# Shaping a minibinder against a tick M13 peptidase protein

The target is a peptidase M13 C-terminal domain-containing protein from Rhipicephalinae.

Target sequence: MWSSELRKLRVCLQRAYSNITVSEGQSVDGLRCLRTSIMDHVVLRAVHKAFKTAVVTYSPQKERGYQMRDVSLHFPEVPNVSSEQLFFLMYAQSFCEPHEDVADVLQRASWAPIKFRLNRQLADFGSFSDAFRCAPGTPMHPKQRCTA

Starting binder: SISSGEFNILVILKVLEKSLDSGDVSPLSAALLLLLAQWAMKFYDDDDDDDDDIDEIFELIVELILKFANDDDDDDPKEIKKIIQKLKKKFKKK

The two are predicted to dock like this:
């Protein structure tokens, strides 16, 4: 039996995905993609937390007995991208599927098409909108988020 | 892939329980949580045949991952250990 927090998350995600219409007569089945959508939600948060722990642990300053702190590492190839932004860019890239058949996904898959699946996860995660400074009320900082 | 599912799951749960002594989500713990997530998605399809035990195992895995991911003080090790023990009991009977 779902906890009250996870039950609220389930209802929110099912409704959010069910409101997606790809084209006339082609809509996302929010119930069919529900288990994947819930798992996406919790996995993103777990992986993000592990990333933040690794960033603190891998700080070059720590090797010499420096104080532990959240250091925003920048890579020389992308000097204007924070470690948080890089995490989300790499996370999003892991979802790229150059040969996705959207019609087949809508008909048979237990997940939503990649664009909607990725955008839902990120829109519900405050760390994403913080990292990219998404304005409140925009698609990636919606007024109503699905949270547990 | 997870080919000896129930044995691998019990080992994963034991390692996760030990990691609670540190209180942090390490990269190893995150990898183990991802293996649990993959297992739950692979073996618990959304068919109409809803076994109450199978649904409960999926819900416990989701709750476990969420509590490991949270930074809240209220997600203390005792709650996580309770979830792990419930999962161990479910897999010992299956």
């Amino acid at each position: 039996m779902w906890s009250s927090e996870l039950r609220k998350l389930r209802v929110c995600l099912q409704r959010a995905y069910s409101n997606i219409t790809v084209s006339e007569g082609q809509s996302v089945d929010g119930l069919r993609c529900l288990r994947t959508s819930i798992m996406d939600h919790v996995v993103l948060r777990a992986v993000h937390k592990a990333f933040k722990t690794a960033v603190v642990t891998y700080s070059p300053q720590k090797e010499r007995g420096y104080q532990m702190r959240d250091v925003s590492l920048h890579f020389p190839e992308v000097p204007n991208v924070s470690s948080e932004q890089l995490f989300f860019l790499m996370y999003a890239q892991s979802f790229c599927e150059p040969h996705e058949d959207v019609a087949d996904v809508l008909q048979r898959a237990s997940w939503a098409p990649i664009k909607f699946r990725l955008n839902r996860q990120l829109a519900d995660f405050g760390s994403f909108s913080d990292a990219f400074r998404c304005a409140p009320g925009t698609p990636m900082h919606p007024k109503q988020r699905c949270t547990a | 892939s997870i080919s000896s599912g129930e044995f691998n799951i019990l080992v994963i749960l034991k390692v996760l329980e030990k990691s609670l002594d540190s209180g942090d989500v390490s990269p190893l713990s995150a990898a183990l949580l991802l293996l649990l997530a993959q297992w739950a998605m692979k073996f618990y399809d959304d068919d109409d045949d809803d076994d109450d035990d199978i649904d409960e195992i999926f819900e416990l895995i989701v709750e476990l991952i969420l509590k490991f991911a949270n930074d809240d003080d209220d997600d203390d090790p005792k709650e996580i250990k309770k979830i792990i023990q419930k999962l161990k009991k479910k897999f010992k009977k299956k």

Every structure and binding effect described here was computed, and none was measured.

## The edge of helix 2

The first mutant carried A30->N in the binder's second helix, and it was predicted to be harmful. Alanine had only grazed target A46 and A50, whereas asparagine rested against A50 and hydrogen-bonded to T53. But binder L34, M41 and V62 lost contacts with target V43, R35 and M39, respectively, so the new bond may have come at the expense of packing. The starting design remained the incumbent.

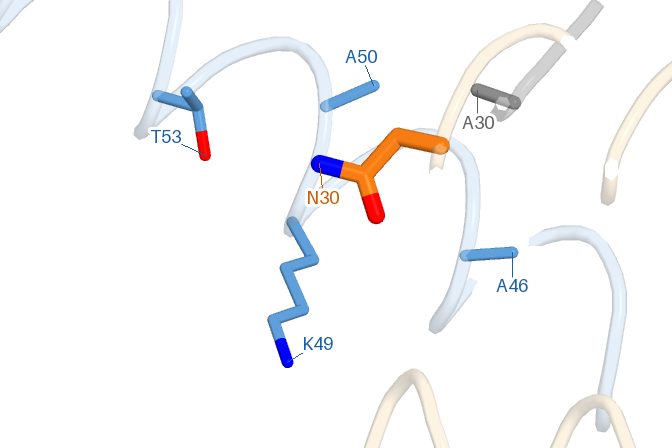
A30->N beside target A46, K49, A50 and T53, with the old side chain gray, the new one orange and target residues blue. Each close-up shows one of several predicted models, with close polar atoms joined by dashes; a bond that most other predictions lack is treated as absent in the text.

## Where helices 2 and 3 meet the target

With D55->M, E63->P and A69->F, all in helix 3, the modelled interface deteriorated sharply. D55 had formed a salt bridge with target R35, E63 had leaned on L6, and A69 had sat against R45 and A46. The mutant could not be placed reliably. Methionine cannot form a salt bridge and proline disrupts helices, but neither could be singled out.

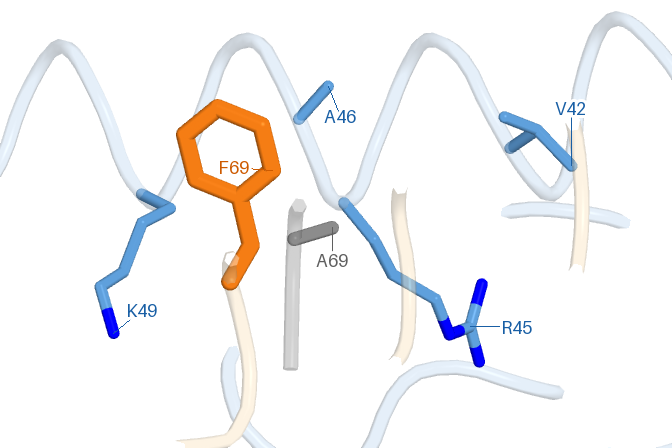
A69->F near target V42, R45, A46 and K49.

M41->D, D55->E and A69->K together were predicted to be strongly deleterious, leaving the binding geometry uncertain. Aspartate put a charge where helix 2's methionine had touched target R35, T36 and M39. Glutamate lengthened the salt-bridge partner of target R35, and lysine brought positive charge near target R45 and K49, a plausible source of repulsion.

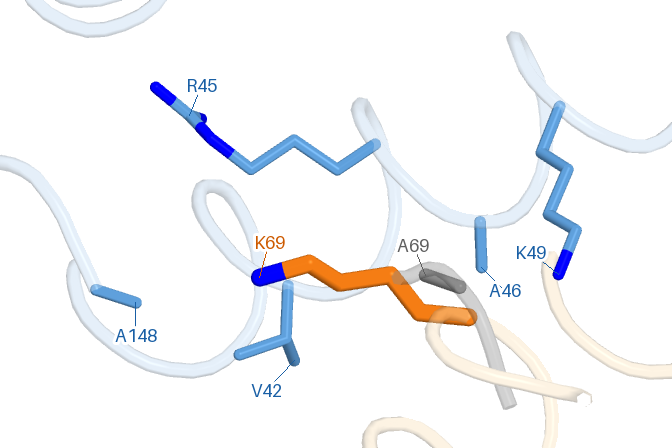
A69->K near target V42, R45, A46 and K49.

A mutant combining L34->A, E59->F and I65->Y was expected to be a far weaker binder. L34 and I65 had covered the target's valines, V43 and V47 for the former and V42 and V43 for the latter, while E59 had hydrogen-bonded to target M1 and W2. No dependable complex emerged, perhaps because the changes disturbed both the nonpolar fit and the polar anchoring.

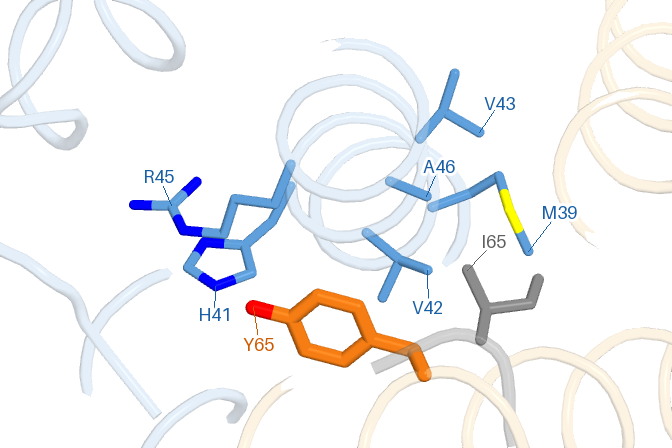
I65->Y among target M39, V42, V43, R45 and A46.

On its own, A69->V was predicted to be neutral. Valine kept alanine's contacts with target R45 and A46 and made a backbone hydrogen bond to K49, while binder F68 and N70 lost theirs to that lysine. The site apparently had room for a small branched side chain, but the incumbent stayed.

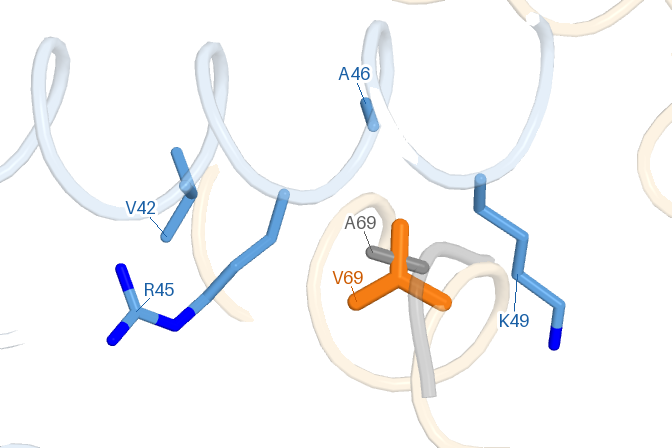
A69->V beside target V42, R45, A46 and K49.

The modelled interface deteriorated severely under A30->G, A37->L and F58->I, with no trustworthy arrangement of the chains. Glycine can loosen a helix, and leucine added bulk where A37 had met target M39. Isoleucine removed the aromatic ring that had spanned target W2, R35 and M39. Any of these could have contributed.

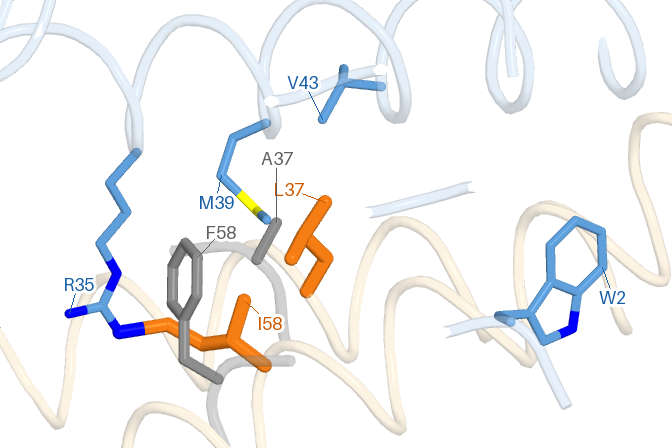
A37->L and F58->I around target W2, R35, M39 and V43.

Next came M41->E, F58->L and A69->R, a set predicted to be very harmful. It again placed an acid at the binder position facing target M39, removed the ring next to target W2 and added positive charge near target R45. Without a credible model of the complex, these remained suspicions, and the starting design was still the incumbent.

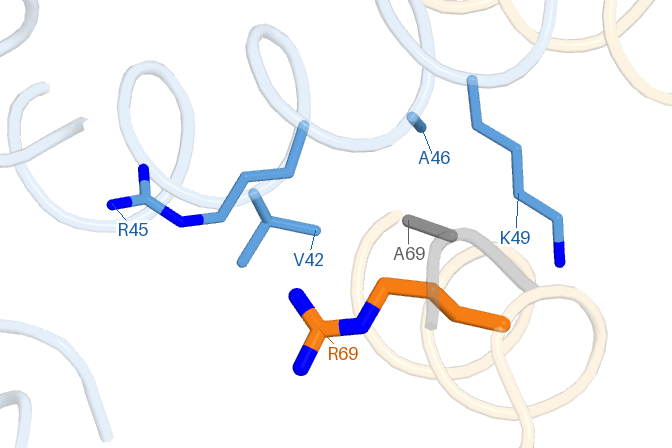
A69->R near target V42, R45, A46 and K49.

## The far end of helix 2 and its loop

With Y44->F, D47->P and D50->L, the modelled interface improved. Tyrosine at the end of helix 2 had only brushed target R35, but phenylalanine settled against it. In the loop, P47 reached target R32 where aspartate had found no lasting partner, and L50 stayed out of contact. A less polar, less flexible segment may have suited the arginines' hydrocarbon stems. All three substitutions entered the new incumbent.

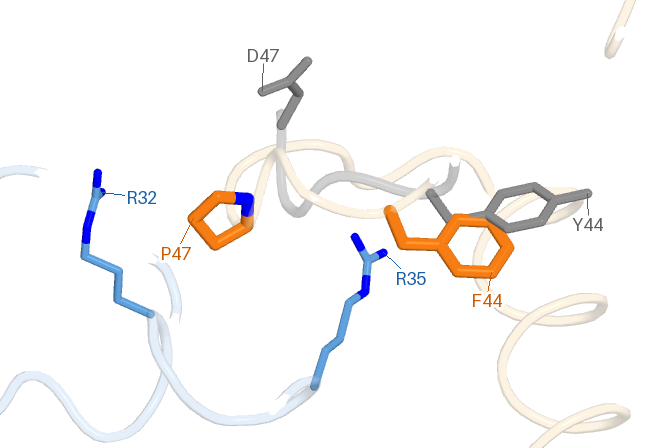
Y44->F and D47->P beside target R32 and R35.

A40->M, in helix 2, was predicted to be beneficial and was also carried forward. Alanine had scarcely reached target M39, whereas the longer, flexible methionine lay against it, probably filling a nonpolar gap. Binder F44 also gained target T36, L50 met R35 and D45 hydrogen-bonded to S110, although P47 left R32.

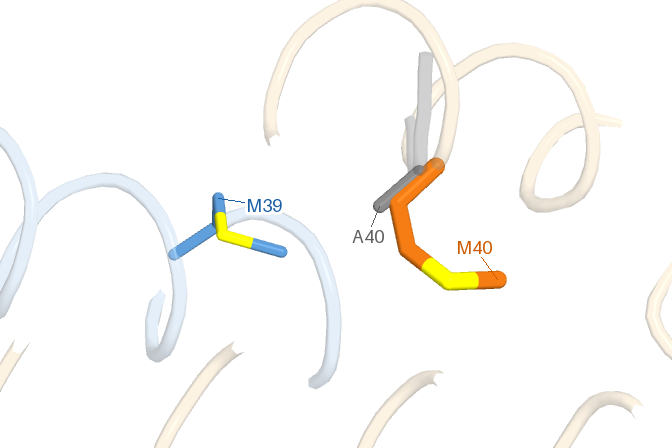
A40->M next to target M39.

The Q38->A mutant was expected to be a weaker binder than that incumbent. Neither side chain at this helix 2 position touched the target consistently, so direct contacts did not explain the result. The effect may have been indirect, since binder F44 came away from target R35 and T36, and L50 from R35.

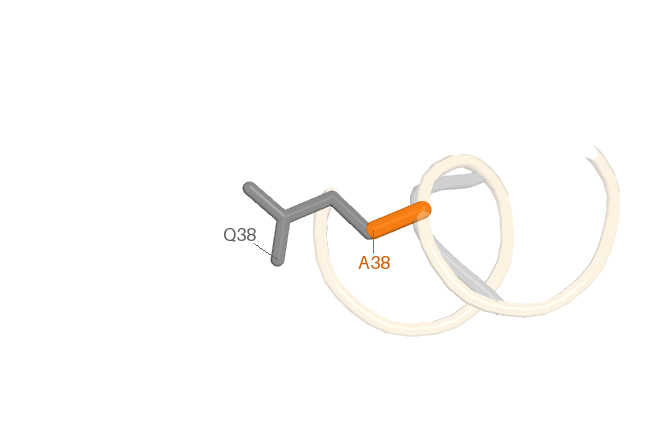
Q38->A, with no target residue close enough to be drawn.

## The target's N terminus and K49

L34->A, E59->Y and D71->W were jointly predicted to be deleterious, and the binder shifted. Tyrosine touched target W2, L6, R10 and I38 and hydrogen-bonded to R10, but gave up glutamate's bonds to M1 and W2. Alanine lost leucine's hold on target V43 and V47, and tryptophan in the loop after helix 3 gave up a salt bridge to target K49. Tyrosine's wider reach apparently did not cover these losses.

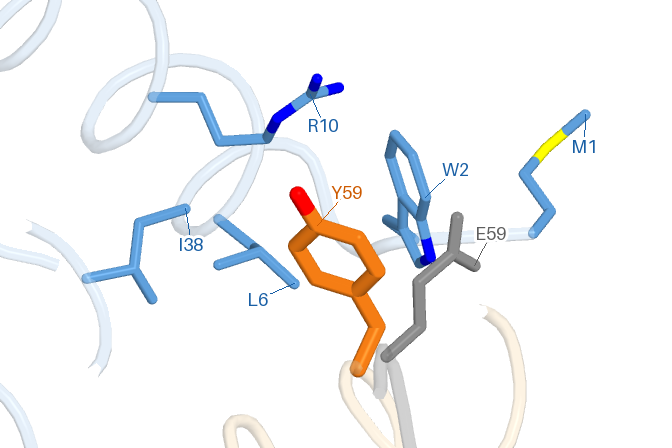
E59->Y among target M1, W2, L6, R10 and I38.

The modelled interface also deteriorated with F44->Y, E59->K and D71->L. The restored tyrosine kept target R35 but lost T36. Lysine still lay against target M1 and W2 without hydrogen-bonding to them, and leucine traded the salt bridge with target K49 for a backbone bond. Lysine cannot accept hydrogen bonds as glutamate does, which may have been part of the cost.

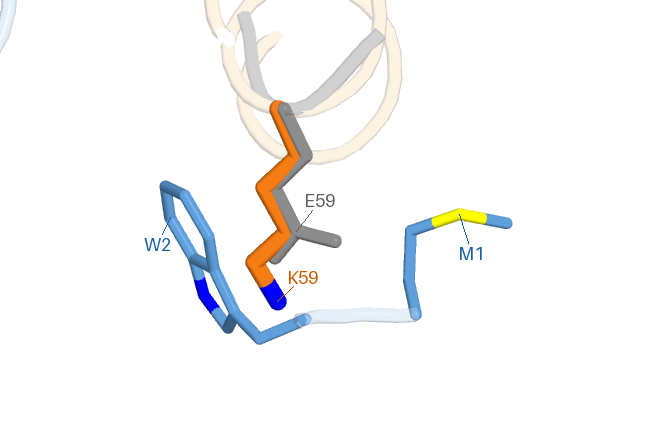
E59->K beside target M1 and W2.

D46->G, A69->V and D71->A were predicted to be helpful as a set. Glycine in the loop made a backbone hydrogen bond to target R35, where aspartate had lacked a steady contact. Valine added target K49 to its contacts with R45 and A46, while alanine surrendered the K49 salt bridge. The binder moved, bringing A30 onto target A50 and T53, and L33 onto A46, as A37 and M41 left target M39.

This mutant became the incumbent, so that salt bridge was evidently dispensable here. Valine alone had been neutral in the starting design, and no single substitution could claim the gain.

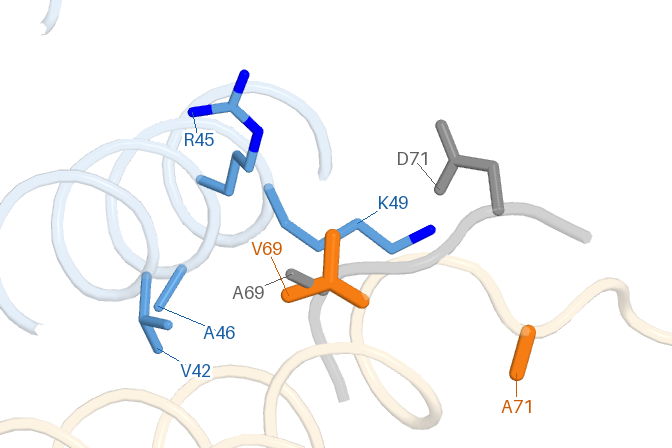
A69->V and D71->A near target V42, R45, A46 and K49.

## The nonpolar face from target L6 to A46

F7->Y, M41->L and E63->L gave what was expected to be a weaker binder. Position 7, in helix 1, stayed clear of the target. L41 touched target M39 instead of methionine's V43, and L63 kept glutamate's contact with target L6. New salt bridges formed elsewhere, but binder P47 lost its backbone bond to target R35 and D55 lost its hold on W2, which may have mattered more.

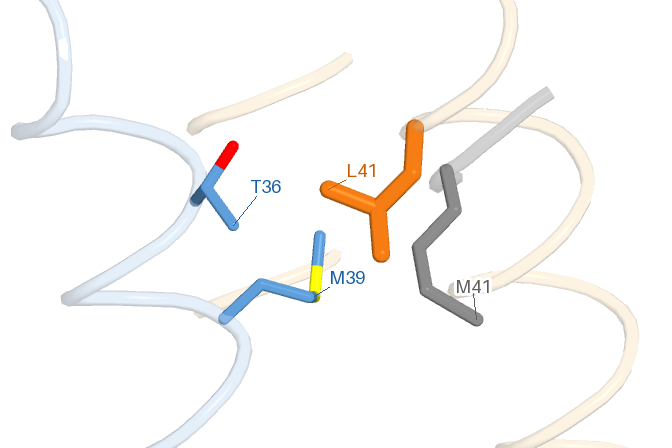
M41->L near target T36 and M39, with the old binder laid onto the new pose.

The combination of L33->E, E63->A and L66->N was predicted to be highly deleterious, and its position on the target was unresolved. L33 had lain against target A46 and K49, E63 against L6, and L66 against V42. Replacing leucines with charged or polar side chains probably undermined the nonpolar face, even with target K49 nearby as a possible partner for glutamate.

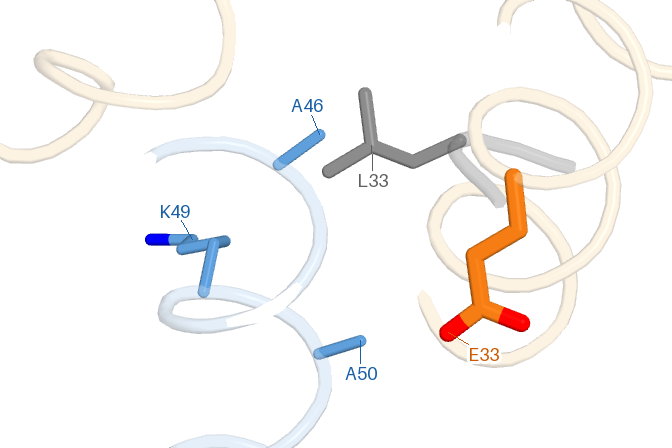
L33->E near target A46, K49 and A50, with the mutant laid onto the earlier design's pose.

When M41->L and E63->L were paired with F91->V, the modelled interface deteriorated. Position 91, in helix 4, had no stable target contact either way. L41 faced target T36 and M39 rather than V43, and L63 met W2 rather than L6. The binder shifted, pulling A30 off target A50 and T53, and L33 off A46. Both mutants with this leucine pair fell behind, though the pair was never tested alone.

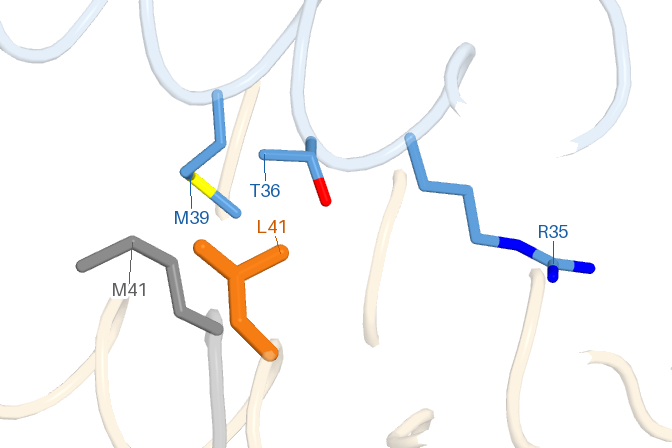
M41->L near target R35, T36 and M39, with the old binder laid onto the new pose.

## What this target wants from a binder

The best design carried A40->M, Y44->F, D46->G, D47->P, D50->L, A69->V and D71->A. It was expected to be a much stronger binder than the start, and its interface was modelled with confidence.

Final binder: SISSGEFNILVILKVLEKSLDSGDVSPLSAALLLLLAQWMMKFFDGPDDLDDDIDEIFELIVELILKFVNADDDDDPKEIKKIIQKLKKKFKKK

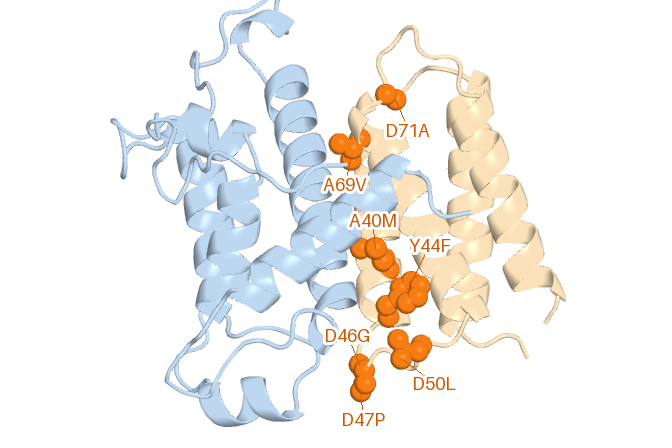
The final complex, with the target pale blue, the binder pale orange and side chains that differ from the start as orange spheres.

The predictions favored nonpolar coverage of the target's helical face from I38 to T53. Binder A30, L33, L34, M40 and M41 supplied it from helix 2, and V62, I65, L66 and V69 from helix 3, with the aromatic F58 spanning target W2, R35, I38 and M39. Methionine at position 40 was the only substitution predicted to help by itself.

At the edges, the models favored hydrogen-bond acceptors and acids. Binder E59 bonded to the target's N-terminal backbone, and D55 engaged target W2 and R10. Target R35 was held by the backbone of binder F44, G46 and P47 and by a salt bridge from D48.

The predictions argued against asparagine at binder position 30 and alanine at 38. More tentatively, since these came only in combinations, they disfavored charged or polar residues at 33, 41 and 66, large or positive ones at 69, shrinking L34 or F58, and replacing E59. A new contact was no guarantee of a predicted gain when existing ones were displaced.